Tuning a nanobody against a Mesonia dehydratase

The target is 3-hydroxyacyl-[acyl-carrier-protein] dehydratase from Mesonia, an enzyme of bacterial fatty acid synthesis.

Target sequence: MLLHQFTSLISEQKETNSLTSVLKINANHEIFEGHFPGQPVTPGVVLIQLFKEEAERFYSKSFKIEQTNQAKFLAVVNPQENNEIELQSVFLEKEDQIQLTGKALQKNNVVLKLKLILKPL

The site is a largely nonpolar surface of helices and loops, and the binder is a nanobody. Residues are numbered sequentially along each chain, not by an antibody scheme.

Starting nanobody: QVQLVESGGGVVQAGGSLRLSCAASGSNFIAVSMAWYRQAPGNVRRLVAAIRTEFGITNYEDSVRGRFTISRDNAENTVSLQMNSLKPEDTAIYYCNVKFFDLDRSRFGRSWGQGTQVTVSS

Predicted starting complex, target first:
Amino acid sequence: MLLHQFTSLISEQKETNSLTSVLKINANHEIFEGHFPGQPVTPGVVLIQLFKEEAERFYSKSFKIEQTNQAKFLAVVNPQENNEIELQSVFLEKEDQIQLTGKALQKNNVVLKLKLILKPL
Amino acid sequence: QVQLVESGGGVVQAGGSLRLSCAASGSNFIAVSMAWYRQAPGNVRRLVAAIRTEFGITNYEDSVRGRFTISRDNAENTVSLQMNSLKPEDTAIYYCNVKFFDLDRSRFGRSWGQGTQVTVSS
Repeated sequence: MLLHQFTSLISEQKETNSLTSVLKINANHEIFEGHFPGQPVTPGVVLIQLFKEEAERFYSKSFKIEQTNQAKFLAVVNPQENNEIELQSVFLEKEDQIQLTGKALQKNNVVLKLKLILKPL
Repeated sequence: QVQLVESGGGVVQAGGSLRLSCAASGSNFIAVSMAWYRQAPGNVRRLVAAIRTEFGITNYEDSVRGRFTISRDNAENTVSLQMNSLKPEDTAIYYCNVKFFDLDRSRFGRSWGQGTQVTVSS
């Protein structure tokens, strides 16, 4: 809902245990107003939530983030400079959980690496 | 709901210093950025300084650059504004503002404090 208004899906490629999506970020979203006029920076919590939503699309069910492991924010995502972001997700199913290993890229540069532990709602 | 409590305002002579503090509290939220605004009598509320949770990126109004320093305590969701070399034109009500992500609702939100008076006398 909120993240739907924040991004739109350009393309996706679904494999057996992976999903690659290209999203367009709404640089005019209200979260960029006020504090940093003219310098929008995509919050890291938003990028982490986008990966949860990748898993929700892949499995067609709702998840909660149980744990965020080793998130590495390697570059700032400024949607006025580049409003497209590629999300690469690899899924491993373990017992009652999904382990997501993720990379986010802009123009072939890695901007975020993370691992998430997701549980079904 | 995220609630903000400001403190540290008061009366000080020109050339003096004050440190404002603002603590954000609530359940299941992540502060994205925090900021101080000020409003002098007869004027609109204007941004003074902001700090982003990630990377410690800051933004300052030109008139306070070099005199004011915004800082954040990540462990306690507290932002401080160190105000040095105060001038009479810094007299205003200072308001804390937070932009946050509500983890329960997966929604962005914002909250304002009630304000704290800073008066700089000649």

On the target, a loop presents His35, Phe36 and Pro37, other loop segments supply Val41, Pro43 and Phe73 to Val76, and helices contribute Ile31, Val45, Val46 and Gln49. Every structure and every change in binding described here is a computational prediction, with no measurement behind it. Each trial modifies the reference, the best design so far, beginning with the starting nanobody.

Q: What happens with K99Q, which replaces a CDR3 lysine with a neutral amide?

A: It underperforms the reference in silico. Lys99 hydrogen-bonds to the target backbone at Ile31 and Glu33 and lies against target His35. Gln99 keeps only the bond to Ile31. Binder Arg110 picks up the Glu33 backbone, apparently without making up the loss.

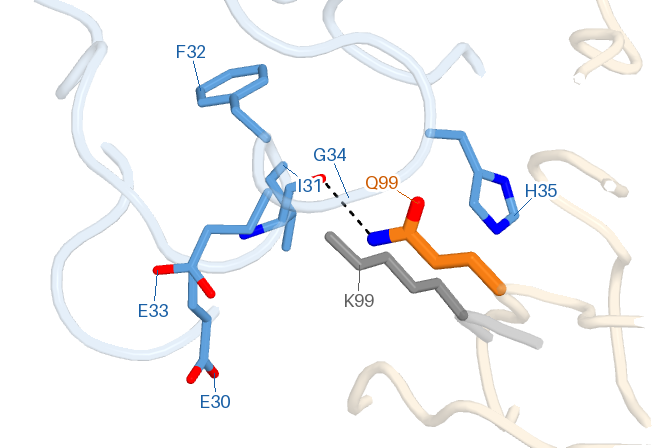
K99Q is shown near target Ile31, Glu33 and His35, with the old side chain gray, the new one orange and target residues blue. Only one of the repeated predictions is pictured each time, with dashes for its possible hydrogen bonds; a bond that most other predictions lack is treated as absent in the text.

Q: How does V32T/F101D fare, with a hydroxyl in CDR1 and an acid in CDR3?

A: It underperforms heavily in silico, and no reliable binding pose emerges. In the reference, Val32 rests on target Pro43, and Phe101 covers target Val45 and Gln49. Polar groups probably suit this surface poorly, though neither substitution is tested alone.

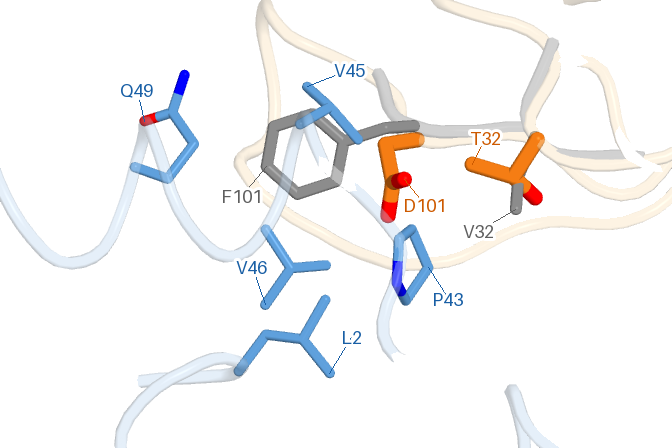
V32T/F101D is laid onto the reference pose beside target Pro43, Val45 and Gln49.

Q: What about S33T/I57L, in CDR1 and CDR2?

A: The pair underperforms by a wide margin in silico and cannot be placed with confidence. The original Ser33 hydrogen-bonds to target His35, while Ile57 touches target Phe36. An added methyl or a shifted branch may crowd this loop, but without a pose the cause is uncertain.

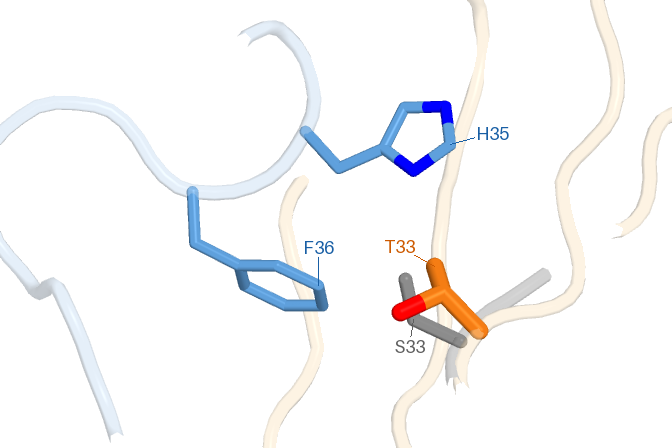
S33T is shown beside target His35 and Phe36.

Q: What comes of tyrosines in CDR2 and CDR3, through N59Y/F108Y?

A: In silico, the variant underperforms. Tyr59 keeps target Phe36 and reaches Pro37, but gives up the asparagine's hydrogen bond to the His35 backbone. Tyr108 keeps target Ile31 and meets Glu30 while leaving Leu2, His29 and Val46, perhaps because its hydroxyl fits that patch poorly. Either loss could matter.

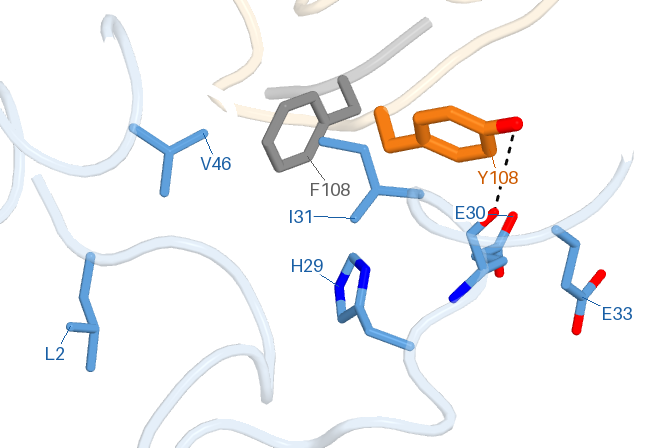
F108Y is shown among target Leu2, His29, Glu30, Ile31 and Val46.

Q: What does N97T do at the base of CDR3?

A: It greatly underperforms in silico, leaving no dependable pose. Asn97 hydrogen-bonds to target His35, and the shorter, branched threonine probably cannot reproduce that geometry. Because this substitution comes alone, the loss can be assigned to it.

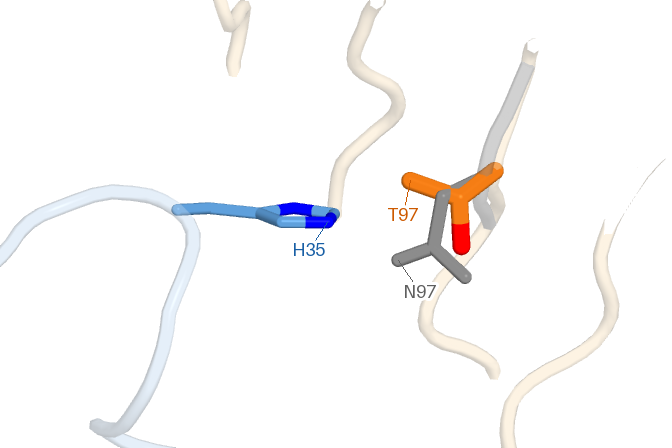
N97T is laid onto the reference pose next to target His35.

Q: How does CDR3 respond to F101H/S106L/R110Y?

A: This combination underperforms in silico. His101 holds target Val45 but loses Gln49, and Leu106 finds no lasting contact where serine had only grazed the target. Tyr110 bonds to the backbone of target Glu33, while binder Lys99 loses that bond and its contact with target His35. Extra packing by binder Phe55 and Phe108 does not appear to compensate.

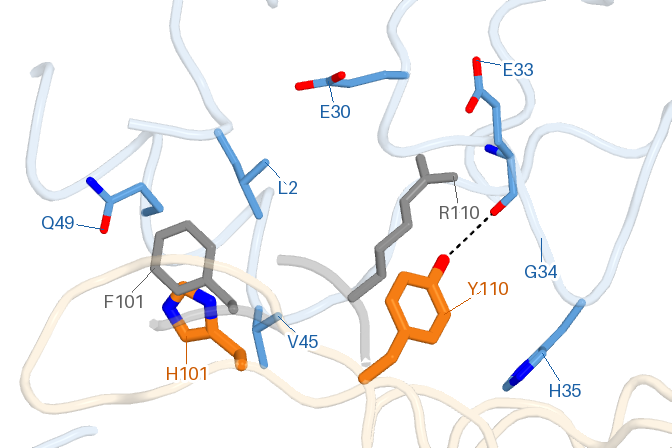
F101H and R110Y are shown with target Glu33, His35, Val45 and Gln49.

Q: What follows from R52F, which trades a charge in CDR2 for an aromatic ring?

A: It performs on a par with the reference in silico and is not kept. Arg52 lies against target Phe36 and Val41 and hydrogen-bonds to the Val41 backbone. Phe52 loses the bond, retains the packing and adds target Pro43, which binder Glu54 releases. The gains and losses plausibly cancel.

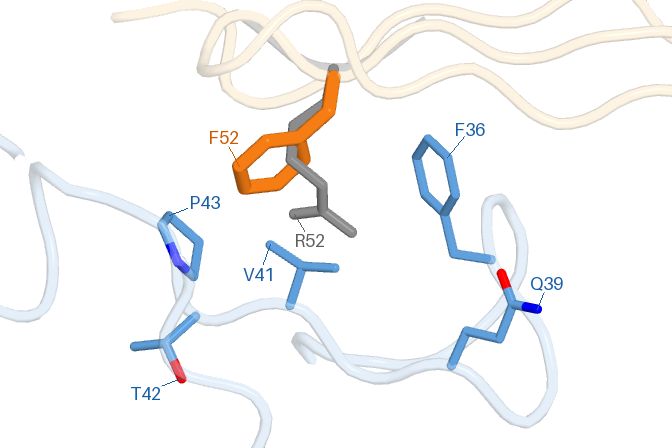
R52F is shown against target Phe36, Val41 and Pro43.

Q: And F108V/R110H, which shrinks both side chains in CDR3?

A: The variant roughly matches the reference in silico, so the starting design stays. Val108 touches only target Ile31, giving up Leu2, His29 and Val46, and His110 makes no stable contact where arginine had little. A smaller nonpolar residue at 108 seems tolerable in this pairing, although the contacts do not explain why.

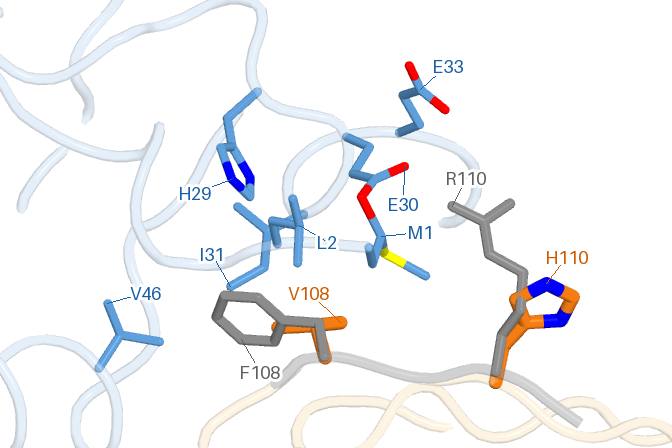
F108V/R110H is shown near target Leu2, His29, Ile31, Glu33 and Val46.

Q: What is the effect of I30S/R52Q, in CDR1 and CDR2?

A: It outperforms in silico and becomes the reference. Ser30 touches target Val45, as isoleucine did. Gln52 loses the arginine's backbone bond but keeps target Phe36 and Val41 and adds His35. Nearby, binder Val32 gains target His35 while binder Ser33 and Ala35 leave it, Ser33 moving to target Phe36. The target loop may sit more comfortably this way, though neither substitution can take sole credit.

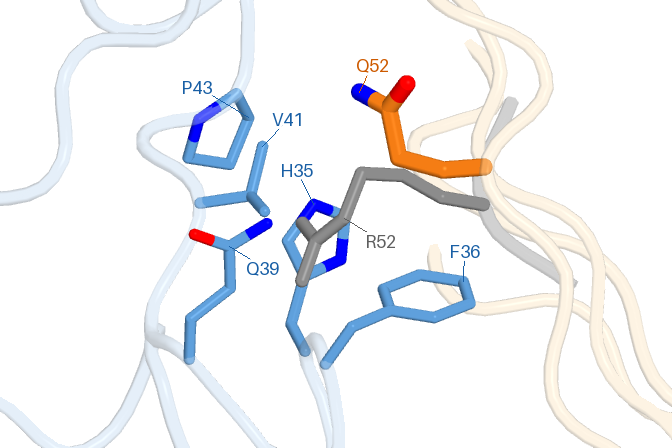
R52Q is shown with target His35, Phe36 and Val41.

Q: Where does E54A/F108L, in CDR2 and CDR3, leave the design?

A: It underperforms severely in silico, with no trustworthy pose. In the reference, Glu54 hydrogen-bonds to the backbone of target Gly44 and touches Phe73, while Phe108 meets target Ile31 and Val46. An alanine side chain cannot hydrogen-bond, and valine was tolerated at 108 earlier, so E54A is the likelier cause, though this is unproven.

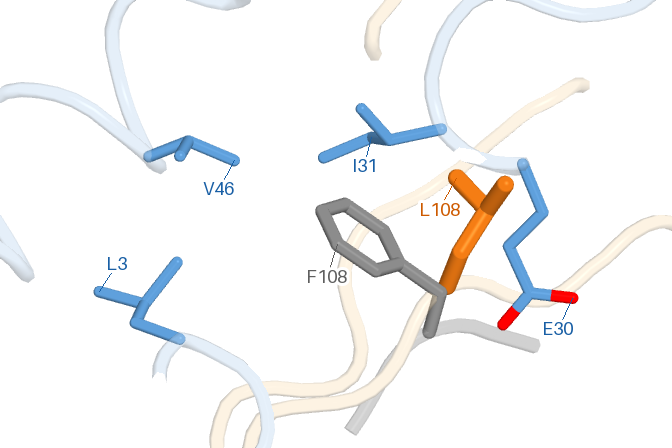
F108L is shown near target Leu3, Ile31 and Val46.

Q: What happens when K99L places a nonpolar side chain in CDR3?

A: The substitution outperforms in silico and is carried forward. Leu99 gives up the lysine's bonds to the target backbone at Ile31 and Glu33 and instead nestles against Ile31 and His35. Binder Phe108 also gains target Pro43. Glutamine removed the charge too, without benefit, so the advantage probably comes from nonpolar packing.

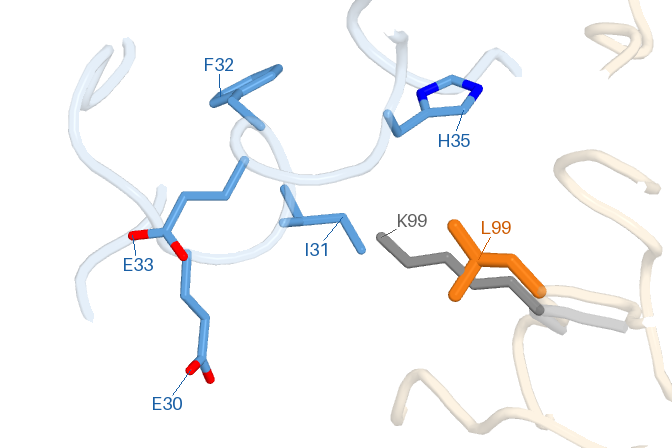
K99L is shown beside target Ile31, Glu33 and His35.

Q: How does V32I/I57L/N59F, spanning CDR1 and CDR2, compare?

A: In silico it outperforms, and all three substitutions join the reference. Ile32 keeps target His35 and Pro43 and extends to Val45. Leu57 stays on target Phe36, and Phe59 covers Phe36 and Pro37 with a ring in place of an amide. Binder Gln52 leaves target Val41 but gains a hydrogen bond to His35, and binder Phe108 trades target Pro43 for Phe6. Fuller nonpolar coverage may explain the shared gain. I57L is evidently acceptable here, which casts some suspicion on its earlier partner, S33T.

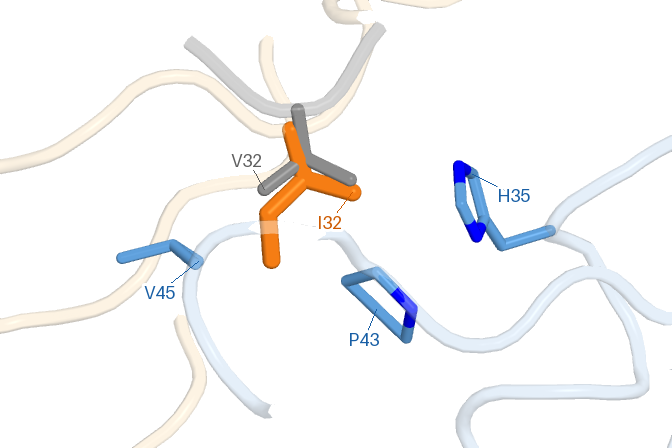
V32I is shown against target His35, Pro43 and Val45.

Q: What if leucine and phenylalanine trade places between CDR2 and CDR3, as L57F/F101L?

A: The swap underperforms sharply in silico. Phe57 keeps target Phe36 and adds Val41 and Val76, while Leu101 exchanges target Leu3 for Val46. Binder Glu54 loses target Phe73, and binder Phe55 loses target Ala75. The larger ring may displace its CDR2 neighbours, or position 101 may need phenylalanine, but the contacts do not account for so large a drop.

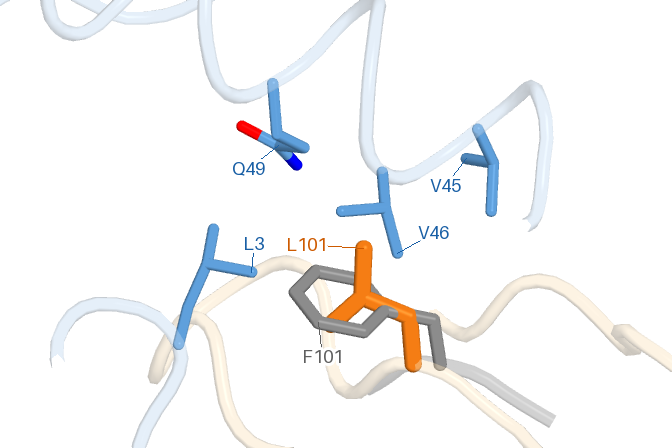
F101L is shown with target Leu3, Val45, Val46 and Gln49.

Q: What does a small amide in CDR3 do, through F108N?

A: It underperforms by a large margin in silico. Phe108 spans target Phe6, His29, Ile31 and Val46, whereas Asn108 reaches only Ile31. Valine was similarly limited yet tolerated in an earlier design, so polarity may matter more than size, although the surrounding sequence also differs.

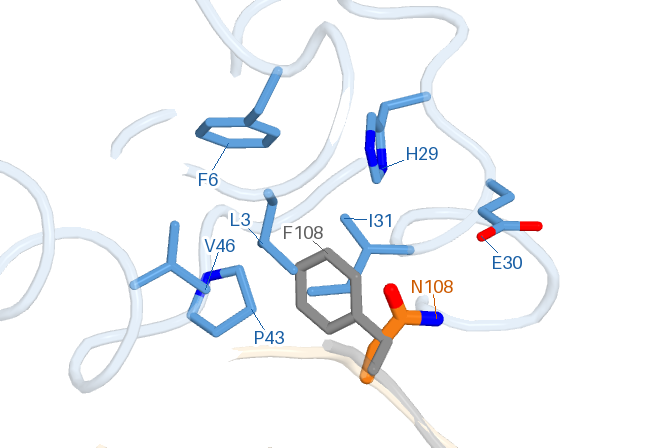
F108N is shown among target Phe6, His29, Ile31 and Val46.

Q: How does I32V/Q52F/F55N, across CDR1 and CDR2, turn out?

A: It strongly underperforms in silico, and its placement is unreliable. The substitutions shorten Ile32, remove the Gln52 amide that bonds to target His35, and take away the Phe55 ring that covers target Phe73, Ala75 and Val76. Binder Val32 and Phe52 coexisted without penalty earlier, which points toward F55N without isolating it.

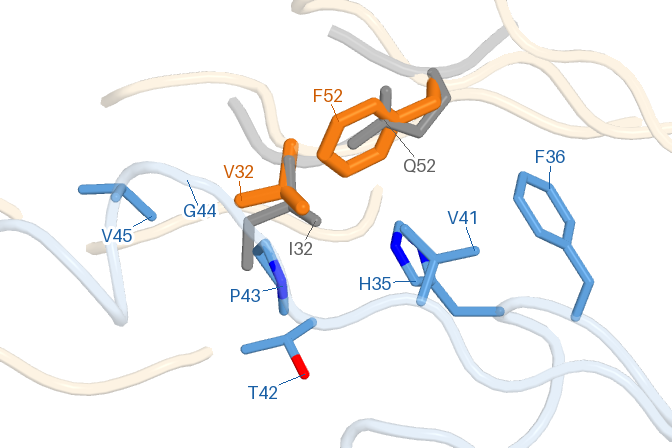
Q52F and I32V are shown near target His35, Phe36, Pro43 and Val45.

Q: What results from Q52P/F59Y/R107G, in CDR2 and CDR3?

A: In silico, this variant underperforms greatly. Pro52 still touches target Phe36 but neither bonds to nor rests on His35. Tyr59 keeps the same partners, and position 107 only brushes target Leu2 either way. Binder Ala50, Glu54 and Phe55 all lose packing, suggesting that proline distorts CDR2, though the other substitutions may contribute.

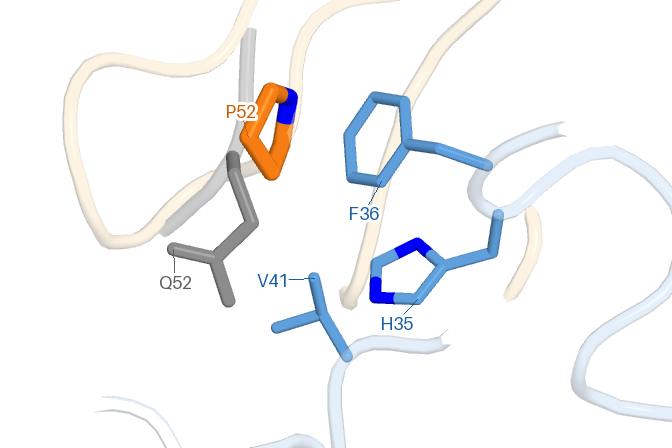
Q52P is shown beside target His35, Phe36 and Val41.

Q: What about smaller residues in CDR2 and CDR3, with T58G/L99S?

A: The pair underperforms heavily in silico. Ser99 loses the leucine's hold on target Ile31 and His35, and binder Gln52 no longer bonds to that histidine. Thr58 hardly met the target, so lost packing at 99 is the simpler explanation, but glycine could also loosen CDR2.

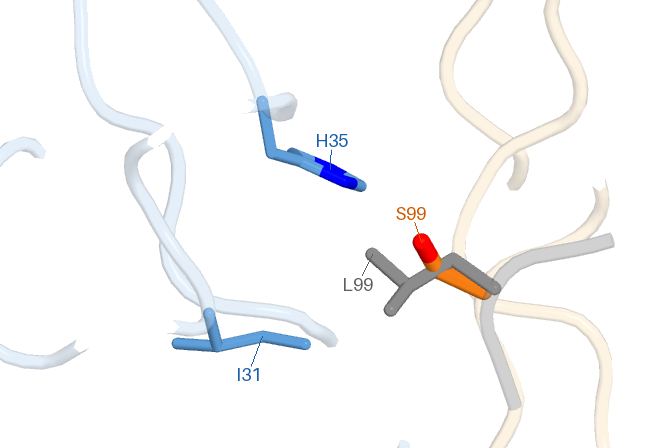
L99S is shown with target Ile31 and His35.

The best design carries I30S/V32I/R52Q/I57L/N59F/K99L. It far outperforms the starting nanobody in silico, and its interface is predicted with confidence.

Final nanobody: QVQLVESGGGVVQAGGSLRLSCAASGSNFSAISMAWYRQAPGNVRRLVAAIQTEFGLTFYEDSVRGRFTISRDNAENTVSLQMNSLKPEDTAIYYCNVLFFDLDRSRFGRSWGQGTQVTVSS

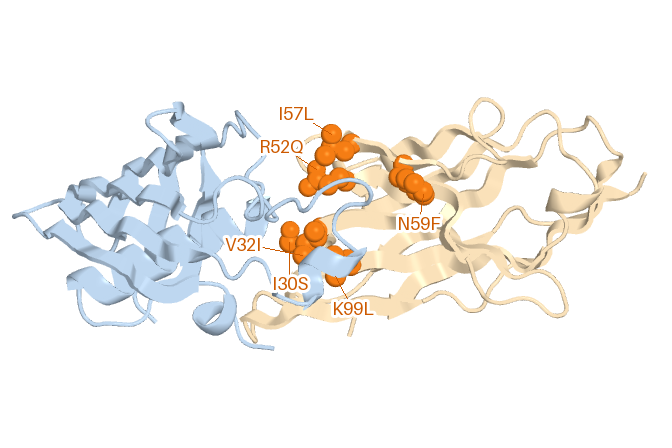
The final complex is shown with the target pale blue, the binder pale orange and side chains that differ from the start as orange spheres.

The predictions favor a binder that surrounds target His35 and Phe36 with nonpolar side chains and a well-placed amide. Binder Ile32 and Leu99 pack against the histidine and Gln52 hydrogen-bonds to it, while Ala50, Leu57 and Phe59 cover the phenylalanine. A small serine suffices at binder position 30.

Around that core, they favor binder Glu54 bonding to the backbone of target Gly44, and phenylalanines on the nonpolar patches: Phe55 on target Phe73, Ala75 and Val76, Phe101 on target Leu3, Val45 and Gln49, and Phe108 on target Phe6, Ile31 and Val46.

For predicted binding, the clearest things to avoid in the binder are threonine in place of Asn97, glutamine at 99 and asparagine at 108. Combined substitutions also argue, less directly, against proline at 52, phenylalanine at 57, serine at 99, and replacing Glu54, Phe55 or Phe101.